Designing a minibinder for phosphoribosyl-ATP pyrophosphatase

An aspartate beside a patch of aromatic rings distinguishes this site on the target, phosphoribosyl-ATP pyrophosphatase from Candidatus Gottesmanbacteria. All structures here are computer models, and their binding effects are predicted rather than measured.

Target sequence: MKLEELYKIILEQKKELPGNSYTASLYQQGVDRIVQKIGEEAVEVVIAAKGRSQKKIIRETADLFFHVLVLMAVKKITLKQIYQELGKRRKNYKT

Starting 90-residue minibinder: SLSEKEKAKKSALLEKYTDLASSVEGEGGKEKVIKAAKEILEEIEELSEENRKFLKRQIKKLEESDDPAVVFSAYQEVYFQVIKPLRRAQ

Co-folded model of the target and the binder:
Amino acid sequence: MKLEELYKIILEQKKELPGNSYTASLYQQGVDRIVQKIGEEAVEVVIAAKGRSQKKIIRETADLFFHVLVLMAVKKITLKQIYQELGKRRKNYKT
Amino acid sequence: SLSEKEKAKKSALLEKYTDLASSVEGEGGKEKVIKAAKEILEEIEELSEENRKFLKRQIKKLEESDDPAVVFSAYQEVYFQVIKPLRRAQ
């Protein structure tokens, strides 16, 4: 699954009742809860990186991306905007 | 409160569910997720009433839909709401 497909699913889940959806409950609780989850998942990536398991690193990285995408949805930021920001860096390197 | 044997069984059920991520949208993937979710509902004594209701709702969604996006969403909702918190509590 590509990040664009996951982001679309996250956007659709905003329509769910908070008691019926983990993702909808993040929308209702708002930015403070979402950034708390981002911090937690980032720490899980750090812990996984100190181990030997690629599987754990992949799993925790995906969990981090999910919560970052929820934040982006709340802030109305698109993946295209992220790609454009990364593309600016390449232009600067080429002068 | 849990015996060592029950903790091992719980850990195995949670890992079994987690490992379905790569196959959930494939042939037979939905049925495997339903089976694993039902095992968790039946075997995990420490599920809150809220999480039991949540899990039953997601199982019903899976049983009623063949849409890959709905199937994946239900899988992921259970993963974040039920599975990951239980693994962290161990």

Target residues are always identified as such; all others belong to the binder.

Mutant 1. Problem: Asp19 forms salt bridges with target Lys55 and Arg59, and Phe80 nestles against target Tyr22, Asp63, Phe66 and His67. Do Asp19Tyr and Phe80His leave the target more firmly bound than at the start? Solution: No, far less firmly, by prediction. No reliable binding arrangement emerges. Losing either the charge pairing or the nonpolar ring could be responsible.

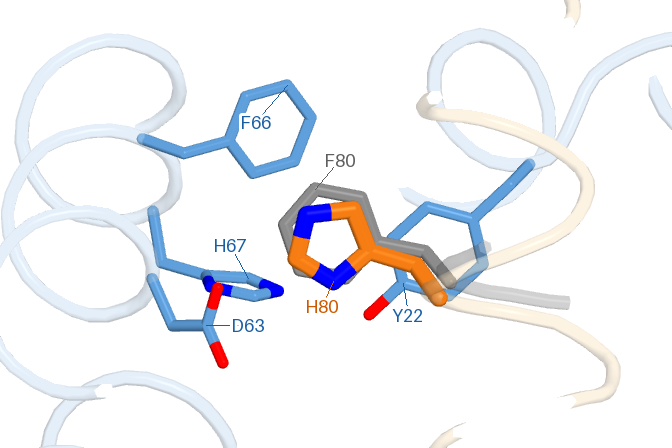
Phe80His beside target Tyr22, Asp63, Phe66 and His67, with the old side chain gray, the new one orange and target residues blue. In every panel, a dashed line is a polar contact in that particular model; the discussion ignores those that don't recur across predictions.

Mutant 2. Problem: Gln58 hydrogen-bonds to the backbone of target Asn20, Ser73 bonds to target Gln13, and Gln81 grazes target Tyr22. What do Gln58Ser, Ser73Thr and Gln81Ile do to the interaction? Solution: They loosen it greatly in the model. The binder cannot be placed with confidence, so contacts offer no explanation.

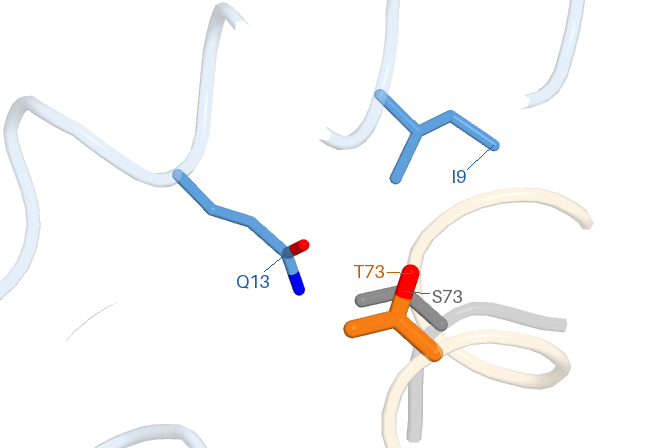
Ser73Thr near target Ile9 and Gln13.

Mutant 3. Problem: On binder helix 4, Ala69 brushes target Ile9, and Phe72 rests against target Met1 and Ile9. Which binds more strongly, the starting design or Ala69Leu with Phe72Met? Solution: The mutant is predicted stronger and is carried forward. Leu69 sits against target Ile9, while Met72 keeps both old partners. Better nonpolar packing may outweigh losses elsewhere, including Glu15's salt bridge to target Lys55.

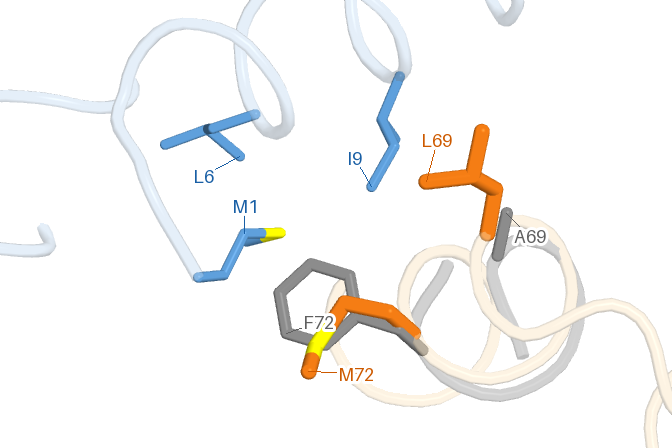
Phe72Met and Ala69Leu with target Met1, Leu6 and Ile9.

Mutant 4. Problem: On binder helix 3, Phe54 lies against target loop residues Asn20 and Ser21, and Arg57 hydrogen-bonds to that asparagine. How does Phe54Leu with Arg57Tyr stack up against the best design so far? Solution: Ahead on computed binding, so both replacements stay. Leu54 keeps the loop contacts, while Tyr57 leans on target Glu16 and Asn20 and hydrogen-bonds to the glutamate. Together they may fit the loop better.

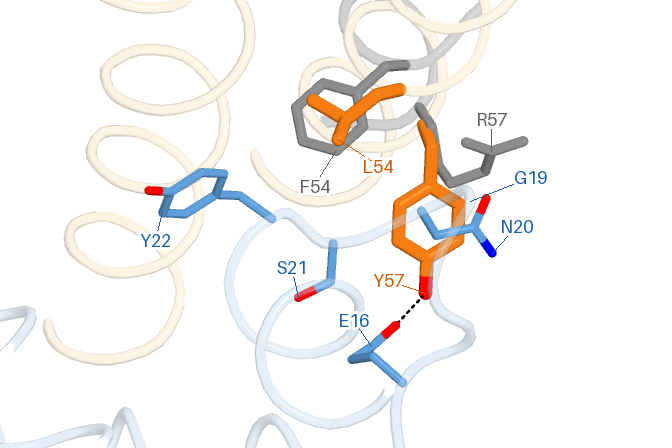
Phe54Leu and Arg57Tyr beside target Glu16, Asn20 and Ser21.

Mutant 5. Problem: Gln76 skims target Met1, Leu6 and Ile9, while Glu77 hydrogen-bonds to target Ser21, Thr23 and the adjoining backbone. Do Gln76Trp and Glu77Gly give a firmer hold? Solution: No, the predicted hold is much weaker. Trp76 presses against target Leu6, Ile9, Gln13 and Phe66, but Gly77 loses the hydrogen bonds. That loss probably outweighs the added packing, and glycine may also destabilize the helix.

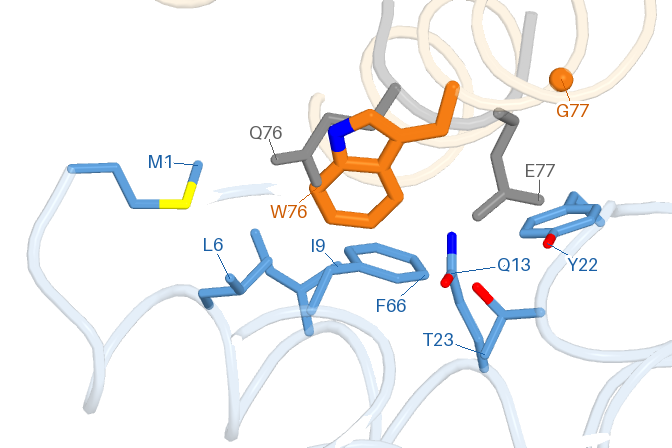
Gln76Trp and Glu77Gly with target Leu6, Ile9, Tyr22, Thr23 and Phe66.

Mutant 6. Problem: Glu4 has no steady partner on the target, and Leu54 covers target Asn20 and Ser21. What do Glu4Pro and Leu54Phe do to the interaction? Solution: Nothing notable; predicted binding holds, and neither is kept. Pro4 stays out of contact and Phe54 covers the same residues, suggesting that this loop accepts leucine and phenylalanine alike.

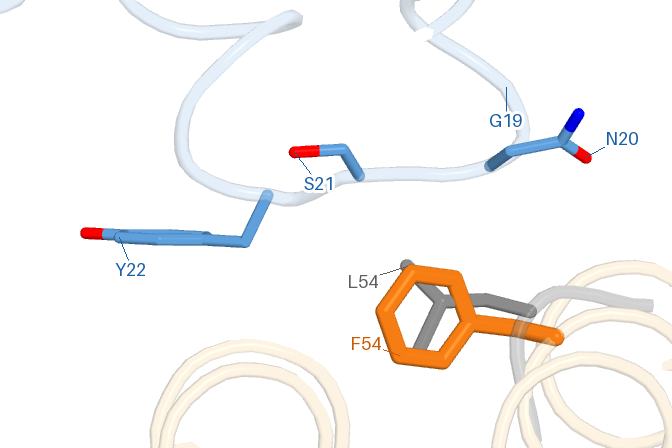
Leu54Phe beside target Asn20 and Ser21.

Mutant 7. Problem: Tyr79 hydrogen-bonds to target Asp63, and Arg88 pairs with target Glu40 and Glu44. How does Tyr79Gln with Arg88Glu rank against the best design so far? Solution: The existing design is predicted to bind more strongly. Gln79 makes no lasting contact, and Glu88 faces the like charge of target Glu44. Lost bonding and new repulsion are both plausible costs.

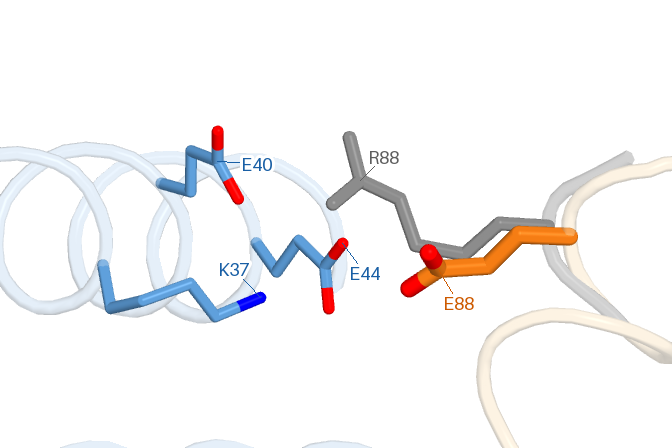
Arg88Glu near target Lys37, Glu40 and Glu44.

Mutant 8. Problem: Glu39, on binder helix 2, makes no steady target contact, while Gln58 bonds to the backbone of target Asn20. How does Glu39Asp with Gln58His compare on binding? Solution: Far behind, in the model. His58 keeps the bond and Asp39 remains unengaged. Leu54 and Tyr57 lose some loop packing, but the replaced residues' own contacts do not explain the drop.

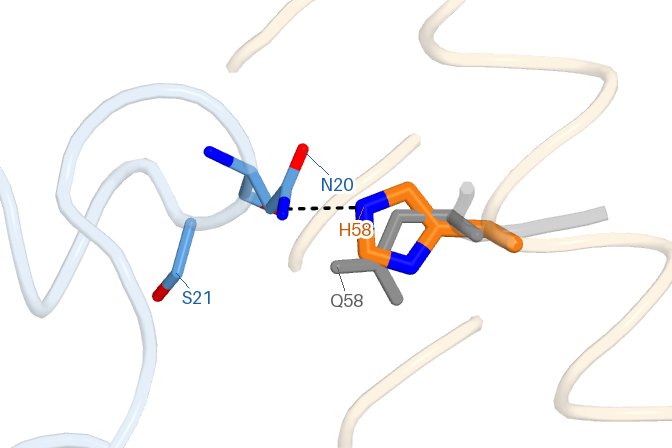
Gln58His beside target Asn20 and Ser21.

Mutant 9. Problem: Tyr57 bonds to target Glu16, Tyr79 bonds to target Asp63, and Phe80 occupies the aromatic patch. Is the target held more firmly after Tyr57Asn, Tyr79Lys and Phe80Val? Solution: No, binding is expected to be far weaker. Modelling finds no dependable complex. Removing these rings together probably strips away too much contact surface.

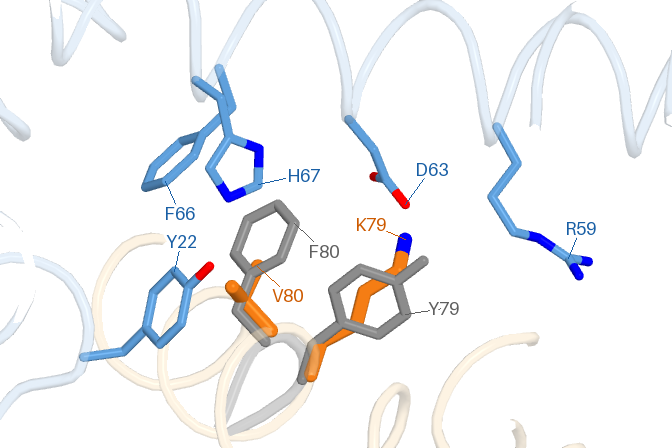
Phe80Val and Tyr79Lys, laid onto the earlier design's pose, near target Tyr22, Asp63 and Phe66.

Mutant 10. Problem: Tyr57 meets target Glu16 and Asn20, Gln81 rests on target Tyr22, and Lys84 bridges target Glu41, Glu60 and Asp63. What do Tyr57Pro, Gln81Glu and Lys84Arg do to the interaction? Solution: They loosen it, by prediction. The binder shifts, Pro57 loses contact, and Glu81 only grazes its partner. Arg84 gives up target Glu60 and approaches the positive target Lys37. That poorer charge match may contribute, as may proline distorting helix 3.

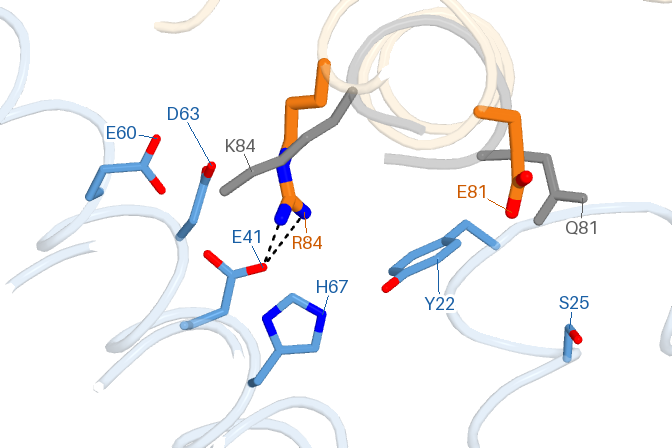
Lys84Arg and Gln81Glu with target Tyr22, Glu41, Glu60 and Asp63.

Mutant 11. Problem: Lys53 brushes target Asn20, Leu54 covers target Asn20 and Ser21, and Tyr79 bonds to target Asp63. Which is stronger, the best design so far or a mutant with Lys53Arg, Leu54Ala and Tyr79Phe? Solution: The existing design has stronger computed binding. Arg53 stays peripheral, Ala54 scarcely reaches the loop, and Phe79 lacks the hydroxyl needed for the hydrogen bond. Lost packing, lost bonding or both could explain it.

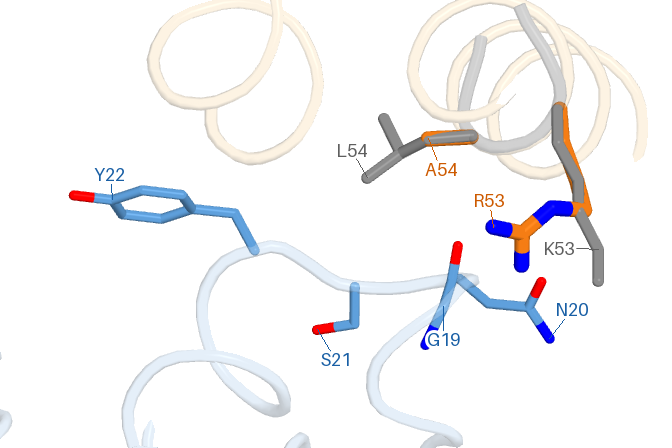
Leu54Ala and Lys53Arg beside target Gly19, Asn20 and Ser21.

Mutant 12. Problem: Leu69 touches target Ile9, Ser73 bonds to target Gln13, and Lys84 pairs with the target's acidic cluster. How do Leu69Tyr, Ser73Asp and Lys84Val stack up together? Solution: Far behind on predicted binding. No trustworthy placement is found. Removing a positive charge and adding a negative one plausibly suits this acidic site poorly.

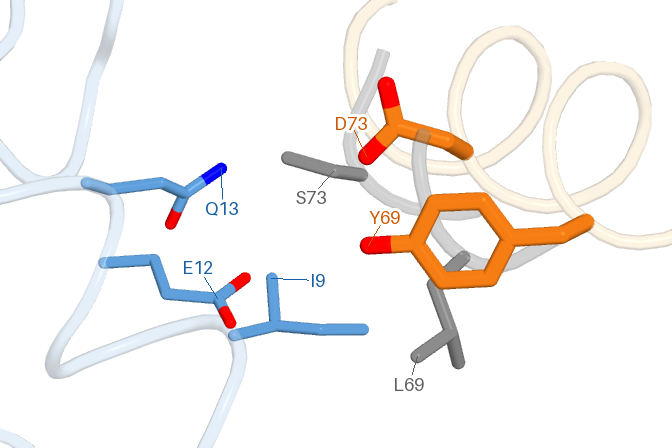
Leu69Tyr and Ser73Asp near target Ile9, Glu12 and Gln13.

Mutant 13. Problem: Glu15 pairs with target Arg59, and Glu77 hydrogen-bonds along target Ser21, Tyr22 and Thr23. Would Glu15Gln and Glu77Leu grip more firmly? Solution: No, the modelled grip is far weaker. The binder moves, Gln15 loses the salt bridge, and Leu77 lies against target Asn20, Ser21 and Tyr22. Like glycine, leucine cannot reproduce the glutamate's hydrogen bonds, a likely common cause.

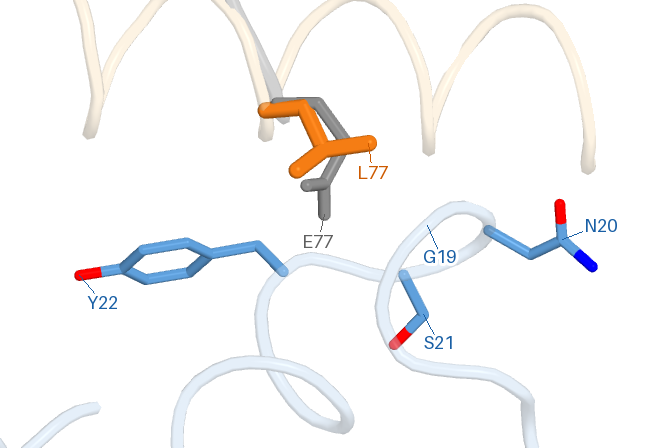
Glu77Leu near target Asn20, Ser21 and Tyr22, with the old binder laid onto the new pose.

Mutant 14. Problem: Tyr57 and Tyr79 bond to target Glu16 and Asp63 respectively, and Phe80 sits among the target's rings. What do Tyr57Phe, Tyr79Ala and Phe80Tyr do to the interaction? Solution: They are predicted to loosen it sharply. The binder's position becomes uncertain. Both hydrogen-bonding hydroxyls are gone, and the new one at position 80 may crowd the aromatic patch.

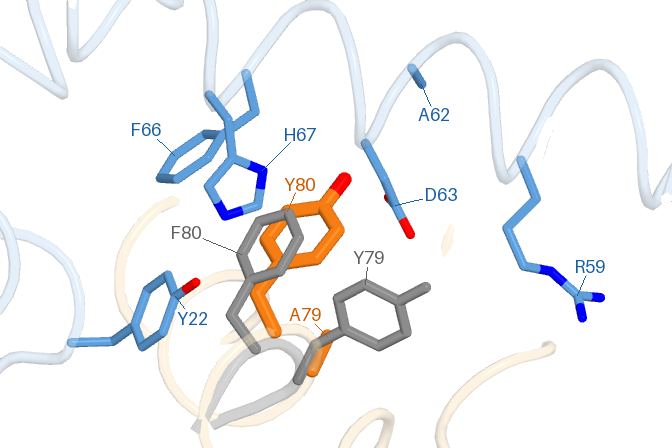
Phe80Tyr and Tyr79Ala, laid onto the earlier design's pose, near target Tyr22, Asp63 and His67.

Mutant 15. Problem: Leu54 covers target Asn20 and Ser21, while Phe80 contacts target Tyr22, Asp63, Phe66 and His67. Where does Leu54Met with Phe80Ile rank? Solution: The best design so far is predicted to be much stronger. Met54 loses target Ser21, and Ile80 keeps the rings but loses target Asp63. Position 80 may need a flat ring as well as nonpolar character, though neither replacement is tested alone.

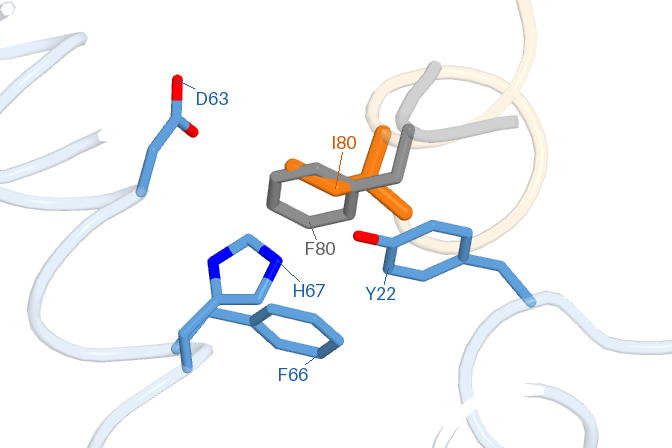
Phe80Ile among target Tyr22, Asp63, Phe66 and His67.

Mutant 16. Problem: Leu54 rests on the target loop, Tyr79 bonds to target Asp63, and Lys84 bridges the acidic cluster. How do Leu54Tyr, Tyr79Asn and Lys84Glu fare together? Solution: They fall far behind in computed binding. Tyr54 retains the loop contacts, but Asn79 hardly reaches its partner, and Glu84 confronts target Glu60 and Asp63. Repulsion is a likely contributor.

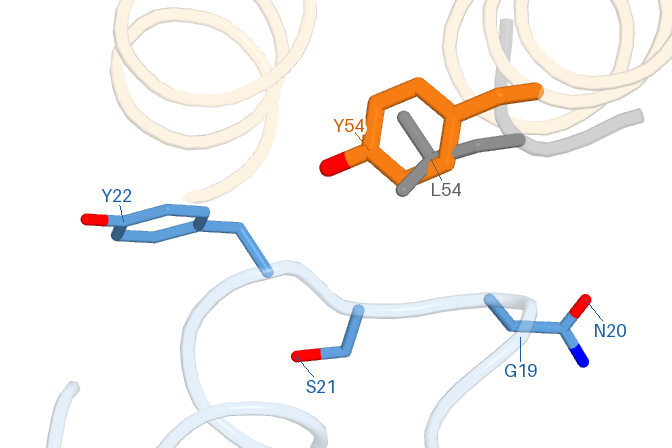
Leu54Tyr beside target Asn20 and Ser21.

Mutant 17. Problem: Leu54 covers target Asn20 and Ser21, Gln58 bonds to the loop's backbone, and Gln76 skims target Met1, Leu6 and Ile9. Do Leu54Phe, Gln58His and Gln76Leu leave the target more firmly bound? Solution: Yes, by prediction, and all are carried forward. Phe54 and His58 preserve the old contacts, while Leu76 only brushes target Met1 and Leu6. Leucine may suit those nonpolar neighbors, but the contacts do not explain the gain, or why His58 fares differently than in mutant 8.

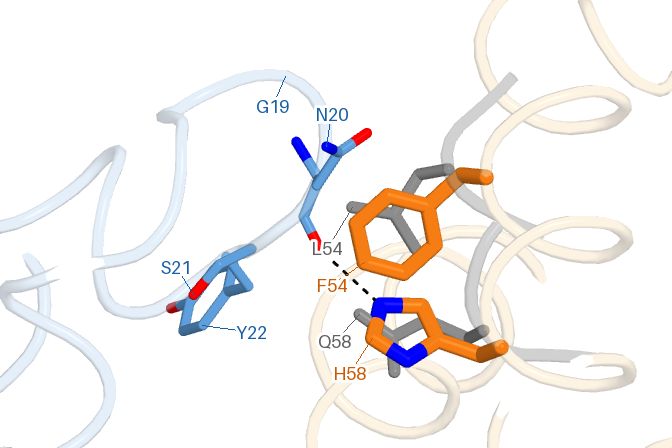
Leu54Phe and Gln58His beside target Asn20 and Ser21.

Mutant 18. Problem: Tyr57 bonds to target Glu16, Leu69 lies against target Lys8 and Ile9, and Arg88 pairs with target Glu40, Glu41 and Glu44. What do Tyr57Leu, Leu69Glu and Arg88Asn do to the interaction? Solution: Nothing notable is predicted, and none is adopted. Leu57 touches target Asn20, Asn88 hydrogen-bonds to target Glu44, and Glu69 forms a salt bridge with target Lys8, though close to target Glu12. Gains and losses may cancel.

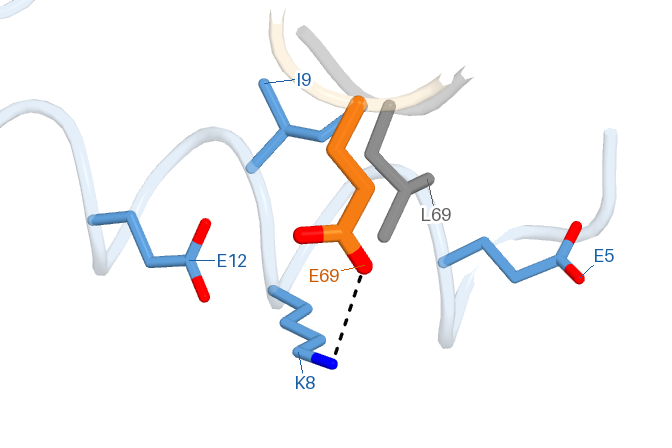
Leu69Glu near target Lys8, Ile9 and Glu12.

Mutant 19. Problem: Thr18 leans on target Arg59, and Tyr79 bonds to target Asp63. How does Thr18Asp with Tyr79His stack up against the best design so far? Solution: Roughly level in the model, so the design stays unchanged. Asp18 only grazes the arginine, while His79 keeps both the packing and the hydrogen bond, suggesting that another polar ring can serve here.

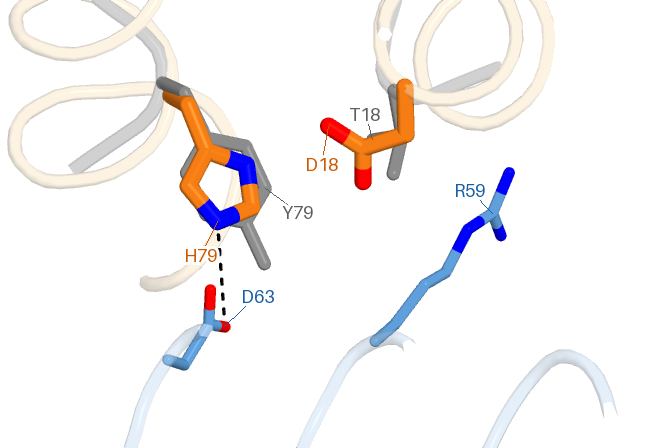
Tyr79His and Thr18Asp with target Arg59 and Asp63.

The overall best is mutant 17, predicted to bind far better than the start, with a confidently modelled interface. It carries Arg57Tyr, Gln58His, Ala69Leu, Phe72Met and Gln76Leu, with position 54 back to phenylalanine.

Final sequence: SLSEKEKAKKSALLEKYTDLASSVEGEGGKEKVIKAAKEILEEIEELSEENRKFLKYHIKKLEESDDPLVVMSAYLEVYFQVIKPLRRAQ

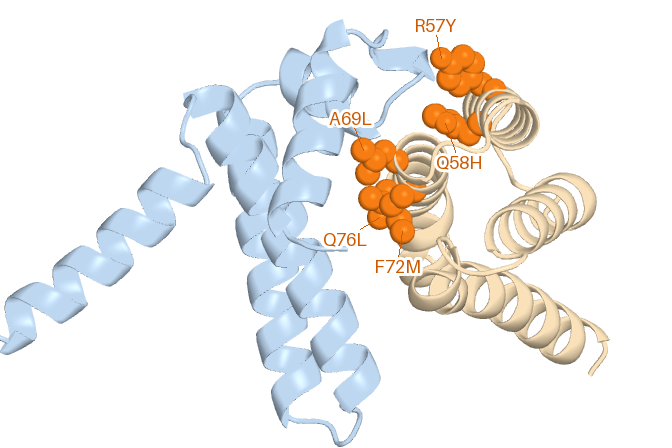
The whole final complex, with the target pale blue, the binder pale orange and side chains that differ from the start as orange spheres.

What does this target want? Because replacements come in groups, each lesson is an inference. The predictions favor an interface carried by binder helix 4: Phe80 in the aromatic patch, Glu77 hydrogen-bonding along target Ser21 to Thr23, Lys84 against the acidic cluster, and tyrosine or histidine at 79 bonding to target Asp63.

Around that core, they favor leucine or phenylalanine at 54 against the target loop, and nonpolar side chains at 69, 72 and 76 facing the target's first helix. Positions 57, 69 and 88 allow some variation, at least in combination. Designs fare worse in the predictions when they replace Glu77, Phe80 or Lys84, lose the hydrogen-bonding ring at 79, or point an acid from 84 or 88 toward the target's own acids.